# Mutating a minibinder against a flavodoxin domain

The target is a flavodoxin domain-containing protein from Actinomycetes.

Target sequence: MGRALIICTSVSHGNTRKVAEAMGEVLEAPVVAPEEVDGMEGYGLIGFGSGIFLHRFHQQLREFVSALPRQQGRAFVFATSGLPAPRLGPMVRLLQGKGFEVTDTFSCRGFDTWAPFKPVGGIRKGRPDDSDLAAARSFATGLKRTV

Starting binder: DLDELLERIARLFRDLYGDVDEEEVREFVRQLRDRLNDEQIRAFAEAFAARYRSELLLGRARRTMSDEEYDRLASRVEREQRRKIDRFEEALRQ

Folding the sequences together gives this model.
Amino acid sequence: MGRALIICTSVSHGNTRKVAEAMGEVLEAPVVAPEEVDGMEGYGLIGFGSGIFLHRFHQQLREFVSALPRQQGRAFVFATSGLPAPRLGPMVRLLQGKGFEVTDTFSCRGFDTWAPFKPVGGIRKGRPDDSDLAAARSFATGLKRTV
Amino acid sequence: DLDELLERIARLFRDLYGDVDEEEVREFVRQLRDRLNDEQIRAFAEAFAARYRSELLLGRARRTMSDEEYDRLASRVEREQRRKIDRFEEALRQ
Repeated sequence: MGRALIICTSVSHGNTRKVAEAMGEVLEAPVVAPEEVDGMEGYGLIGFGSGIFLHRFHQQLREFVSALPRQQGRAFVFATSGLPAPRLGPMVRLLQGKGFEVTDTFSCRGFDTWAPFKPVGGIRKGRPDDSDLAAARSFATGLKRTV
Repeated sequence: DLDELLERIARLFRDLYGDVDEEEVREFVRQLRDRLNDEQIRAFAEAFAARYRSELLLGRARRTMSDEEYDRLASRVEREQRRKIDRFEEALRQ
């Protein structure tokens, strides 16, 4: 496996960035936003992640992947969600349509910052917690062990 | 009345998140009562009920629609939710 890159759209309270950085430490991968990507050639593994609302990834990430030319190599998908059981399949399929081999997915709970929750400070405020981040590191370690 | 409305909000909260305990539910309701007036709570309830219904609709639609059809539906639902959110935010400013 060559070098790794993590592309992450994270807004508001940085939920998904925390997860991405934990994985990046394990994979020795830079964590960048879509607009910061300076080429994707030379990476053998690329991670794609954002928060999920209404069962879909953030629009910025979806648009970035949709605009990509044909790709080769491996990808993984990760997400944070304030609600249980987020659906990652659509992003997996989008990446597969671009030519990636998508091997694994990860998700955990995050701080639900739906705007009307502002007066009560949001929901699931303590997430991602240390246990969530440990799970993200374990996931990333598993990626290094696969061919 | 307001107590009935808060109890309905609590039921929707339990159902939507699934893994919350009763202390989390009570704290959520307490914060709504403490930080919002009656009109604001009603506007919140309308927005929250709309979000709850949208999550149910979209969960079912995701199983049967193509990704492209789903994206169009989800975008329409998001715009409709935006209108309810805007009404709540307007109520907060009064």

Every structure and effect described here comes from computational prediction, not measurement.

1. F44L changes a residue in the binder's third helix that rests against target P116 and F117. The variant's predicted affinity is far lower than that of the parent, the best design so far. The model cannot place it reliably on the target. Leucine is still hydrophobic, but it probably lacks the broad face that phenylalanine offers these two rings.

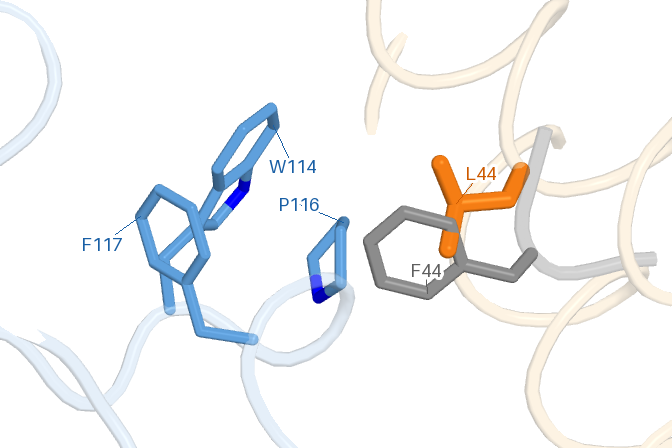
F44L beside target W114, P116 and F117, with the old side chain gray, the new one orange and target residues blue. In every panel, a dashed line is a polar contact in that particular model; the text follows the consensus of the predictions, so the two can differ.

2. R51F/S75I replaces two polar binder residues. R51, in helix 3, forms a salt bridge with target D112 and lies against W114, while S75, in helix 4, hydrogen-bonds to target R56. The pair is predicted to be strongly affinity-reducing, and no dependable pose emerges. Neither new side chain can make the old polar bonds, though either loss could be responsible.

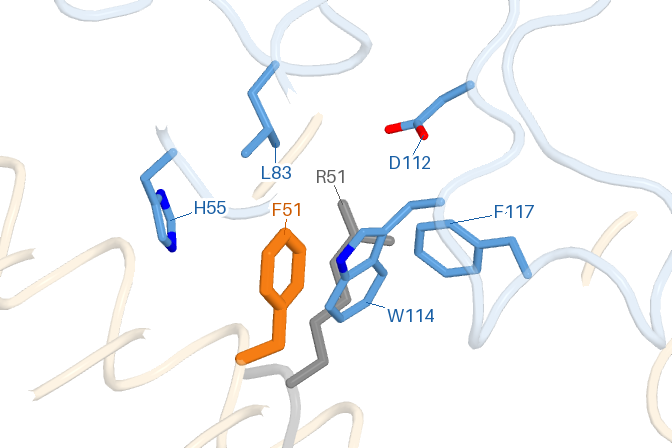
R51F with target H55, L83, D112, W114 and F117.

3. R51N alters only the arginine that touches target D112 and W114. Introduced into this binder, it is a large setback for predicted binding. Asparagine still meets W114, but the salt bridge disappears, and binder A47 and F48 lose W114. Arginine likely suits this site because it both reaches the acid and lays a long side chain against the tryptophan.

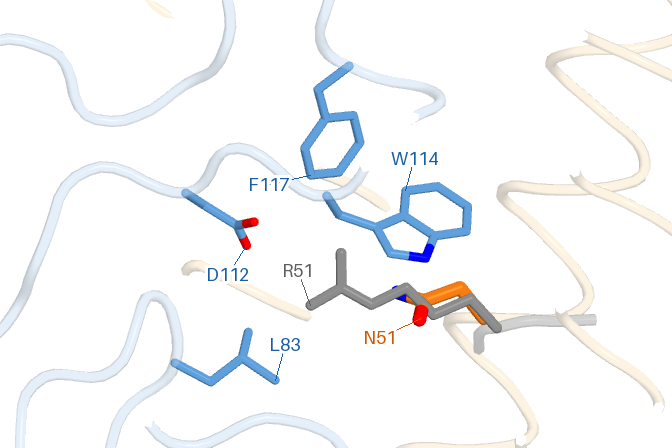
R51N among target L83, D112, W114 and F117.

4. L58R puts a charge in helix 3, where the binder's leucine touches target L54. Affinity appears lower than the parent's in the model. The arginine lies against target H55 instead, and binder Y70 loses its hydrogen bond to the L54 backbone. A hydrophobic side chain seems the better partner for the target's leucine.

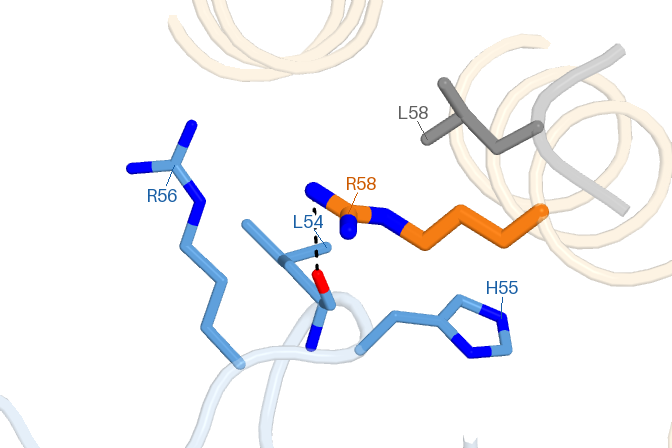
L58R near target L54, H55 and R56, with the old binder laid onto the new pose.

5. L32V shortens a helix 2 side chain that contacts target V120. The mutation is predicted to enhance affinity, and the variant becomes the parent. Valine keeps the contact, while binder R35 and L36 shift from target P119 to V120, and binder F28 loses V120. The smaller residue may let this target loop settle more comfortably against the binder.

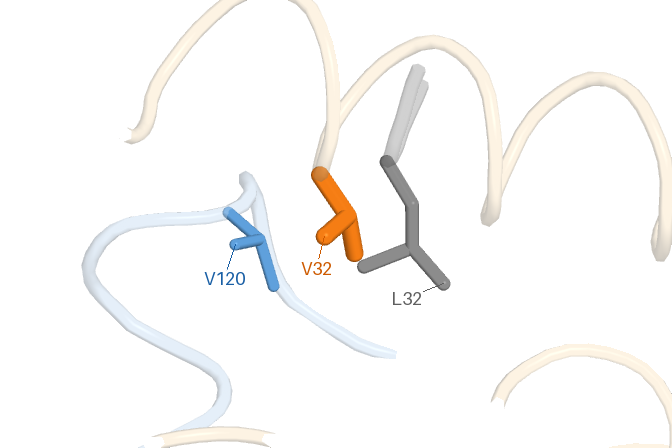
L32V next to target V120.

6. Y17G/D71Q changes opposite ends of the binder sequence. Y17, in helix 1, touches target L83, I123 and R124 and hydrogen-bonds to D112; D71, in helix 4, pairs with target R56 and R62. This is a major setback for modelled binding, leaving the pose uncertain. Glycine removes the whole ring and may loosen the helix, while glutamine removes a charge. Their effects cannot be separated.

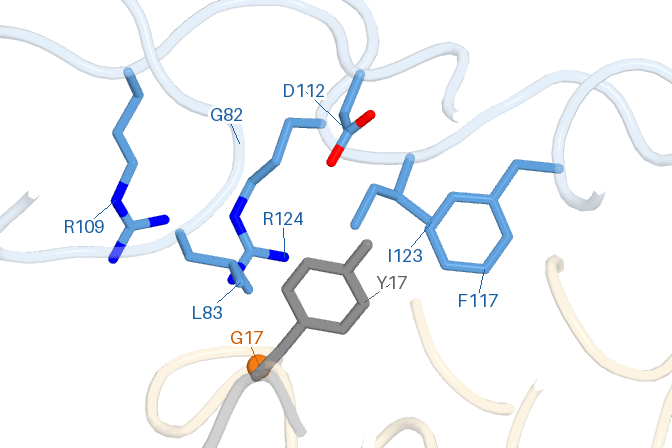
Y17G with target G82, L83, R109, D112, F117, I123 and R124.

7. R35M/S75W swaps the binder's helix 2 arginine, which leans on target V120, and the serine bonded to target R56. Predicted affinity falls far below the parent's. Methionine keeps the V120 contact, but tryptophan only grazes R56, and binder D71 loses its salt bridge to target R62. Bulk at position 75 may disturb this polar patch, although methionine could contribute too.

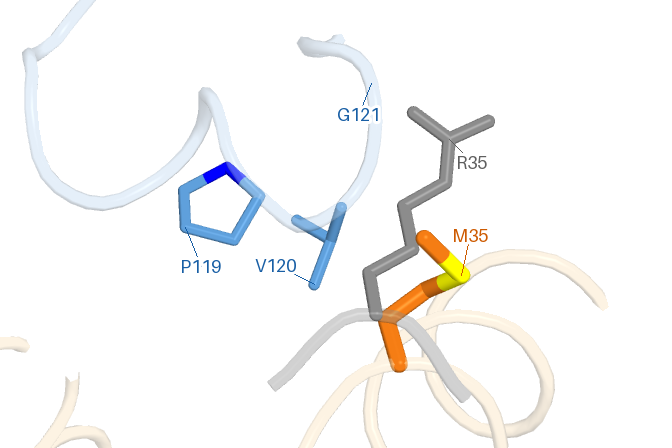
R35M beside target P119, V120 and G121.

8. F44K places lysine where the binder's phenylalanine meets target P116 and F117. The model classes it as sharply affinity-reducing and finds no convincing arrangement for the complex. Burying a charge against nonpolar rings is probably costly. Taken with the leucine trial, this suggests that both size and hydrophobicity matter here.

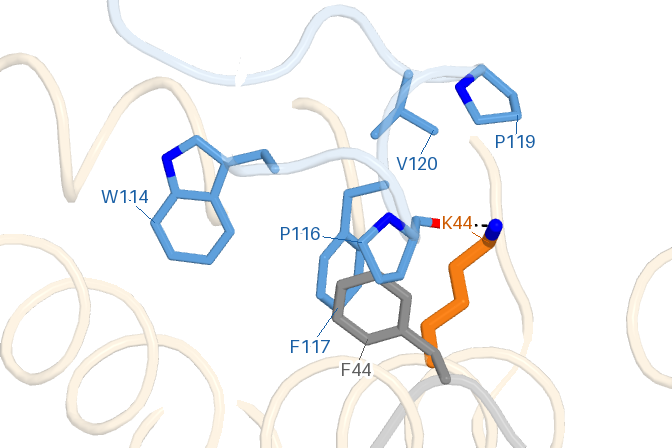
F44K with target W114, P116, F117, P119 and V120.

9. F13M replaces a ring in the binder's first helix that touches target I123. It is about neutral for predicted binding, so the parent stays. Methionine keeps the I123 contact, and a few others appear nearby, including binder Y17 with target G82. This site seems content with a flexible hydrophobic side chain in place of an aromatic one.

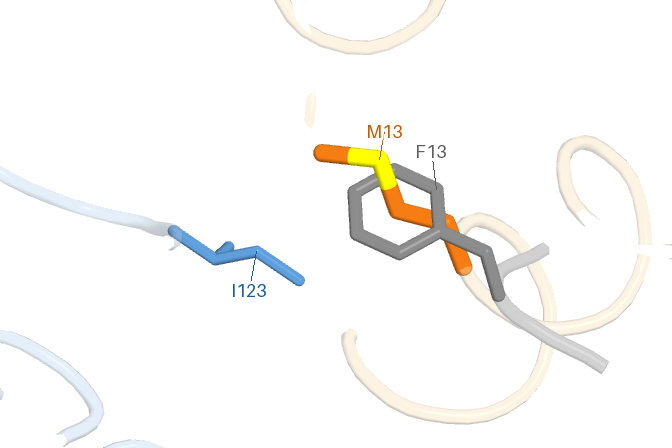
F13M next to target I123.

10. E78Y changes a helix 4 glutamate that lies against target L54 and forms a salt bridge with R56. The variant's computed affinity is lower than the parent's. Tyrosine still touches L54 but cannot replace the salt bridge, and binder L58 and Y70 lose their hold on L54. Losing the charge and crowding the neighbors are both plausible causes.

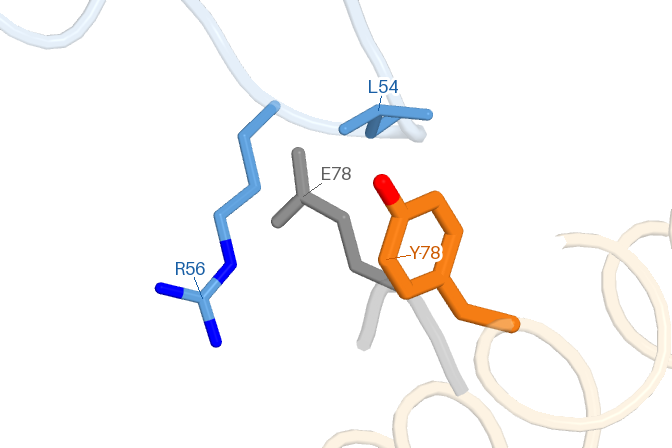
E78Y beside target L54 and R56.

11. D19M/R35D alters the binder loop aspartate that pairs with target R109 and R124, along with the arginine resting on target V120. The prediction is a large loss of affinity. Methionine finds no lasting partner, and the new aspartate only brushes P119 and V120. The variant gives up both charge pairing and nonpolar contact, and either could matter.

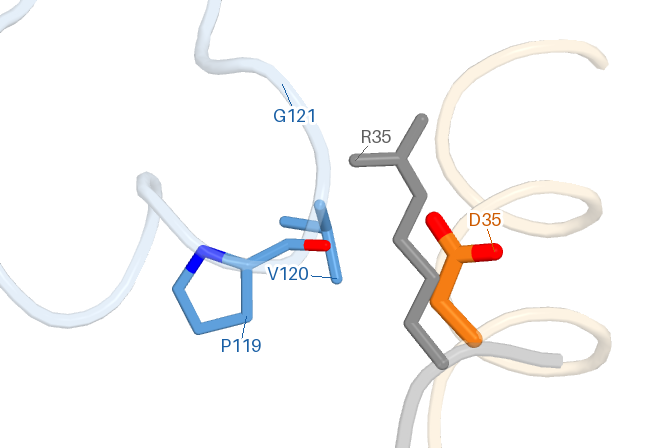
R35D near target P119, V120 and G121.

12. D67E/E78P changes two acids in binder helix 4: D67 pairs with target R93, and E78 touches target L54 and R56. Together they set predicted binding back severely. E67 loses R93 and hardly reaches P90, while P78 keeps L54 but loses R56. Salt bridges from binder E24 and D71 also go. Proline may distort the helix, but the trial does not isolate it.

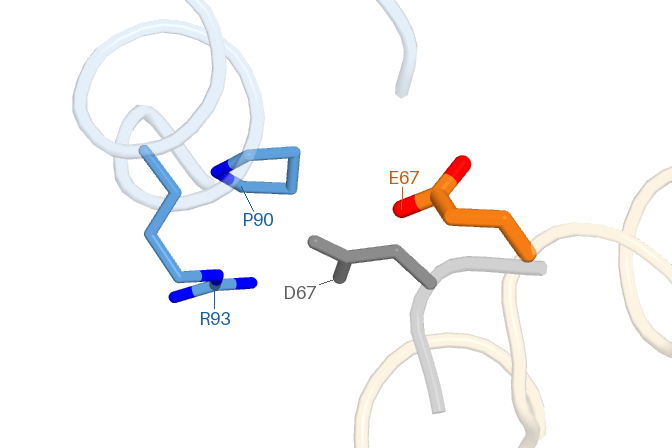
D67E with target P90 and R93.

13. F48V/D67Y replaces a helix 3 ring that meets target W114 and F117, plus the aspartate paired with target R93. Affinity comes out far lower than the parent's in the model. Valine scarcely reaches either aromatic residue, and tyrosine rests on target P90 without the salt bridge. A gap in the packing, the missing charge, or both could explain the drop.

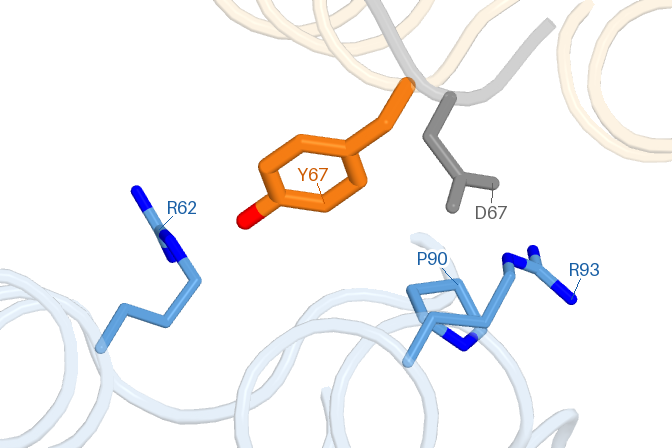
D67Y near target R62, P90 and R93.

14. E24F/E55V makes two binder glutamates hydrophobic. E24, in helix 2, pairs with target R124; E55, in helix 3, hydrogen-bonds to target H55 and touches L83. The combination is predicted to reduce affinity greatly, and it has no reliable pose. Neither replacement can supply the old polar interaction, which may be why the added hydrophobic surface does not help.

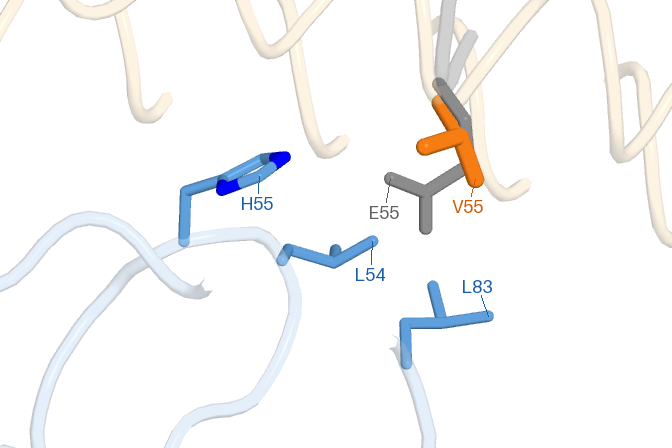
E55V among target L54, H55 and L83.

15. F44L/F88H revisits the binder ring facing target P116 and F117, and also changes one in helix 4 that touches P116 and P119. It is a large setback for computed binding. Leucine keeps both partners this time, but histidine makes no consistent contact, and binder F48 and Q81 lose target W114. Since F44L alone hurt the starting design, the histidine's share is unclear.

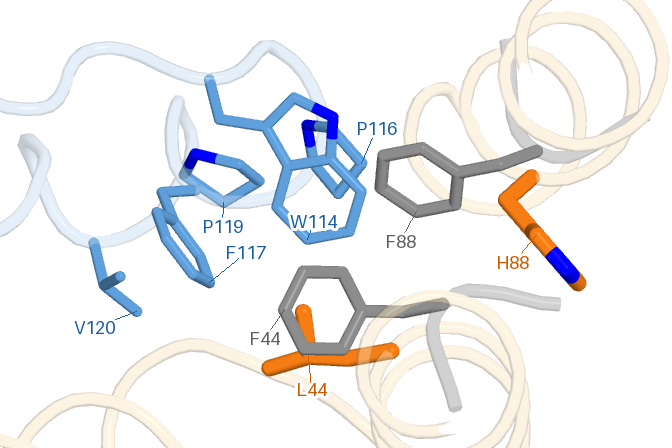
F44L/F88H with target W114, P116, F117, P119 and V120.

16. R35I/E55V replaces the binder arginine on target V120 and the glutamate that meets target H55 and L83. Predicted affinity is much lower than the parent's, and the binder's placement is uncertain. Both variants carrying E55V behave this way, which casts suspicion on it. However, it never appears alone, and the other variants changed at position 35 also fare badly.

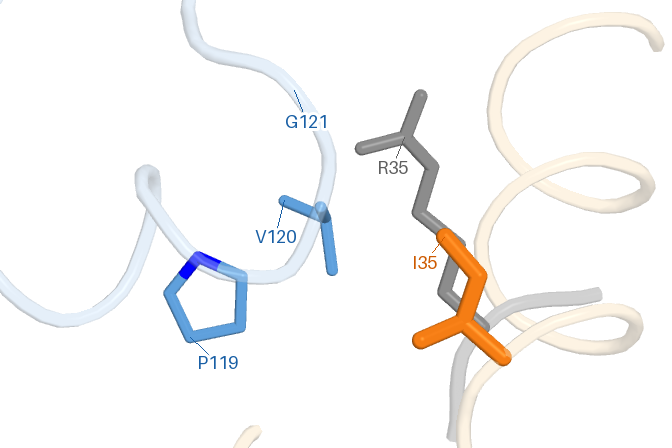
R35I near target P119, V120 and G121, with the variant laid onto the earlier design's pose.

17. Y70H/Q81M changes two residues in binder helix 4. Y70 hydrogen-bonds to the backbone of target L54, and Q81 to target W114. The pair is predicted to enhance affinity and is kept. Histidine touches target H55 and hydrogen-bonds to R87, while methionine nestles against F53, L54 and W114. Binder A47 and F48 lose W114, but the new contacts apparently compensate. Neither mutation can take sole credit.

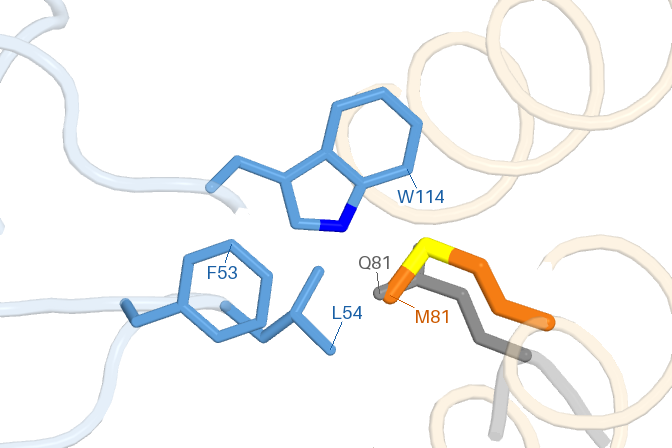
Q81M with target F53, L54 and W114.

The best design is L32V/Y70H/Q81M, with a confidently modelled interface and predicted binding far better than the starting binder's.

Final binder: DLDELLERIARLFRDLYGDVDEEEVREFVRQVRDRLNDEQIRAFAEAFAARYRSELLLGRARRTMSDEEHDRLASRVEREMRRKIDRFEEALRQ

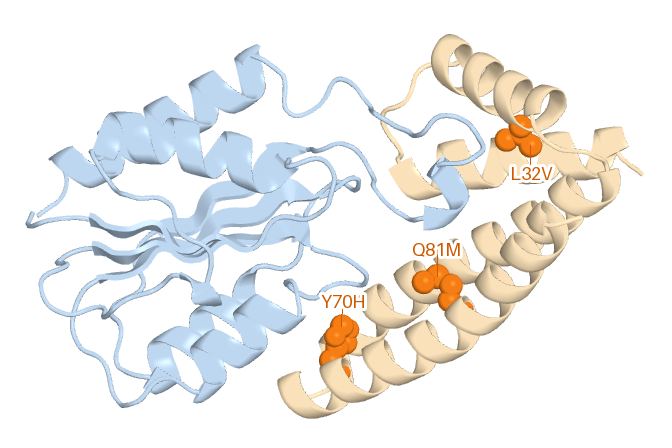
The whole final complex, with the target pale blue, the binder pale orange and side chains that differ from the start as orange spheres.

So what does this target want? The predictions favor hydrophobic cover over its stretch from W114 to I123. Binder F44 is the clearest case, as neither leucine nor lysine stands in for it. F48 and F88 add rings nearby, though they were changed only in pairs. Valine is preferred to leucine at binder position 32, facing target V120, while position 13 accepts phenylalanine or methionine. Around target L54, the predictions favor binder L58, and M81 in combination with H70.

They also favor keeping the surrounding charges matched. Binder R51 serves both target D112 and W114, and binder E78 pairs with target R56. With less direct evidence, the acids at binder positions 19, 24, 67 and 71 look suited to the target's arginines, as do Y17, E55 and the small S75 to their hydrogen-bonding partners. The changes to avoid, on these predictions, are shrinking the rings that face target P116 and F117, putting charge against nonpolar patches, and trading salt bridges for hydrophobic bulk.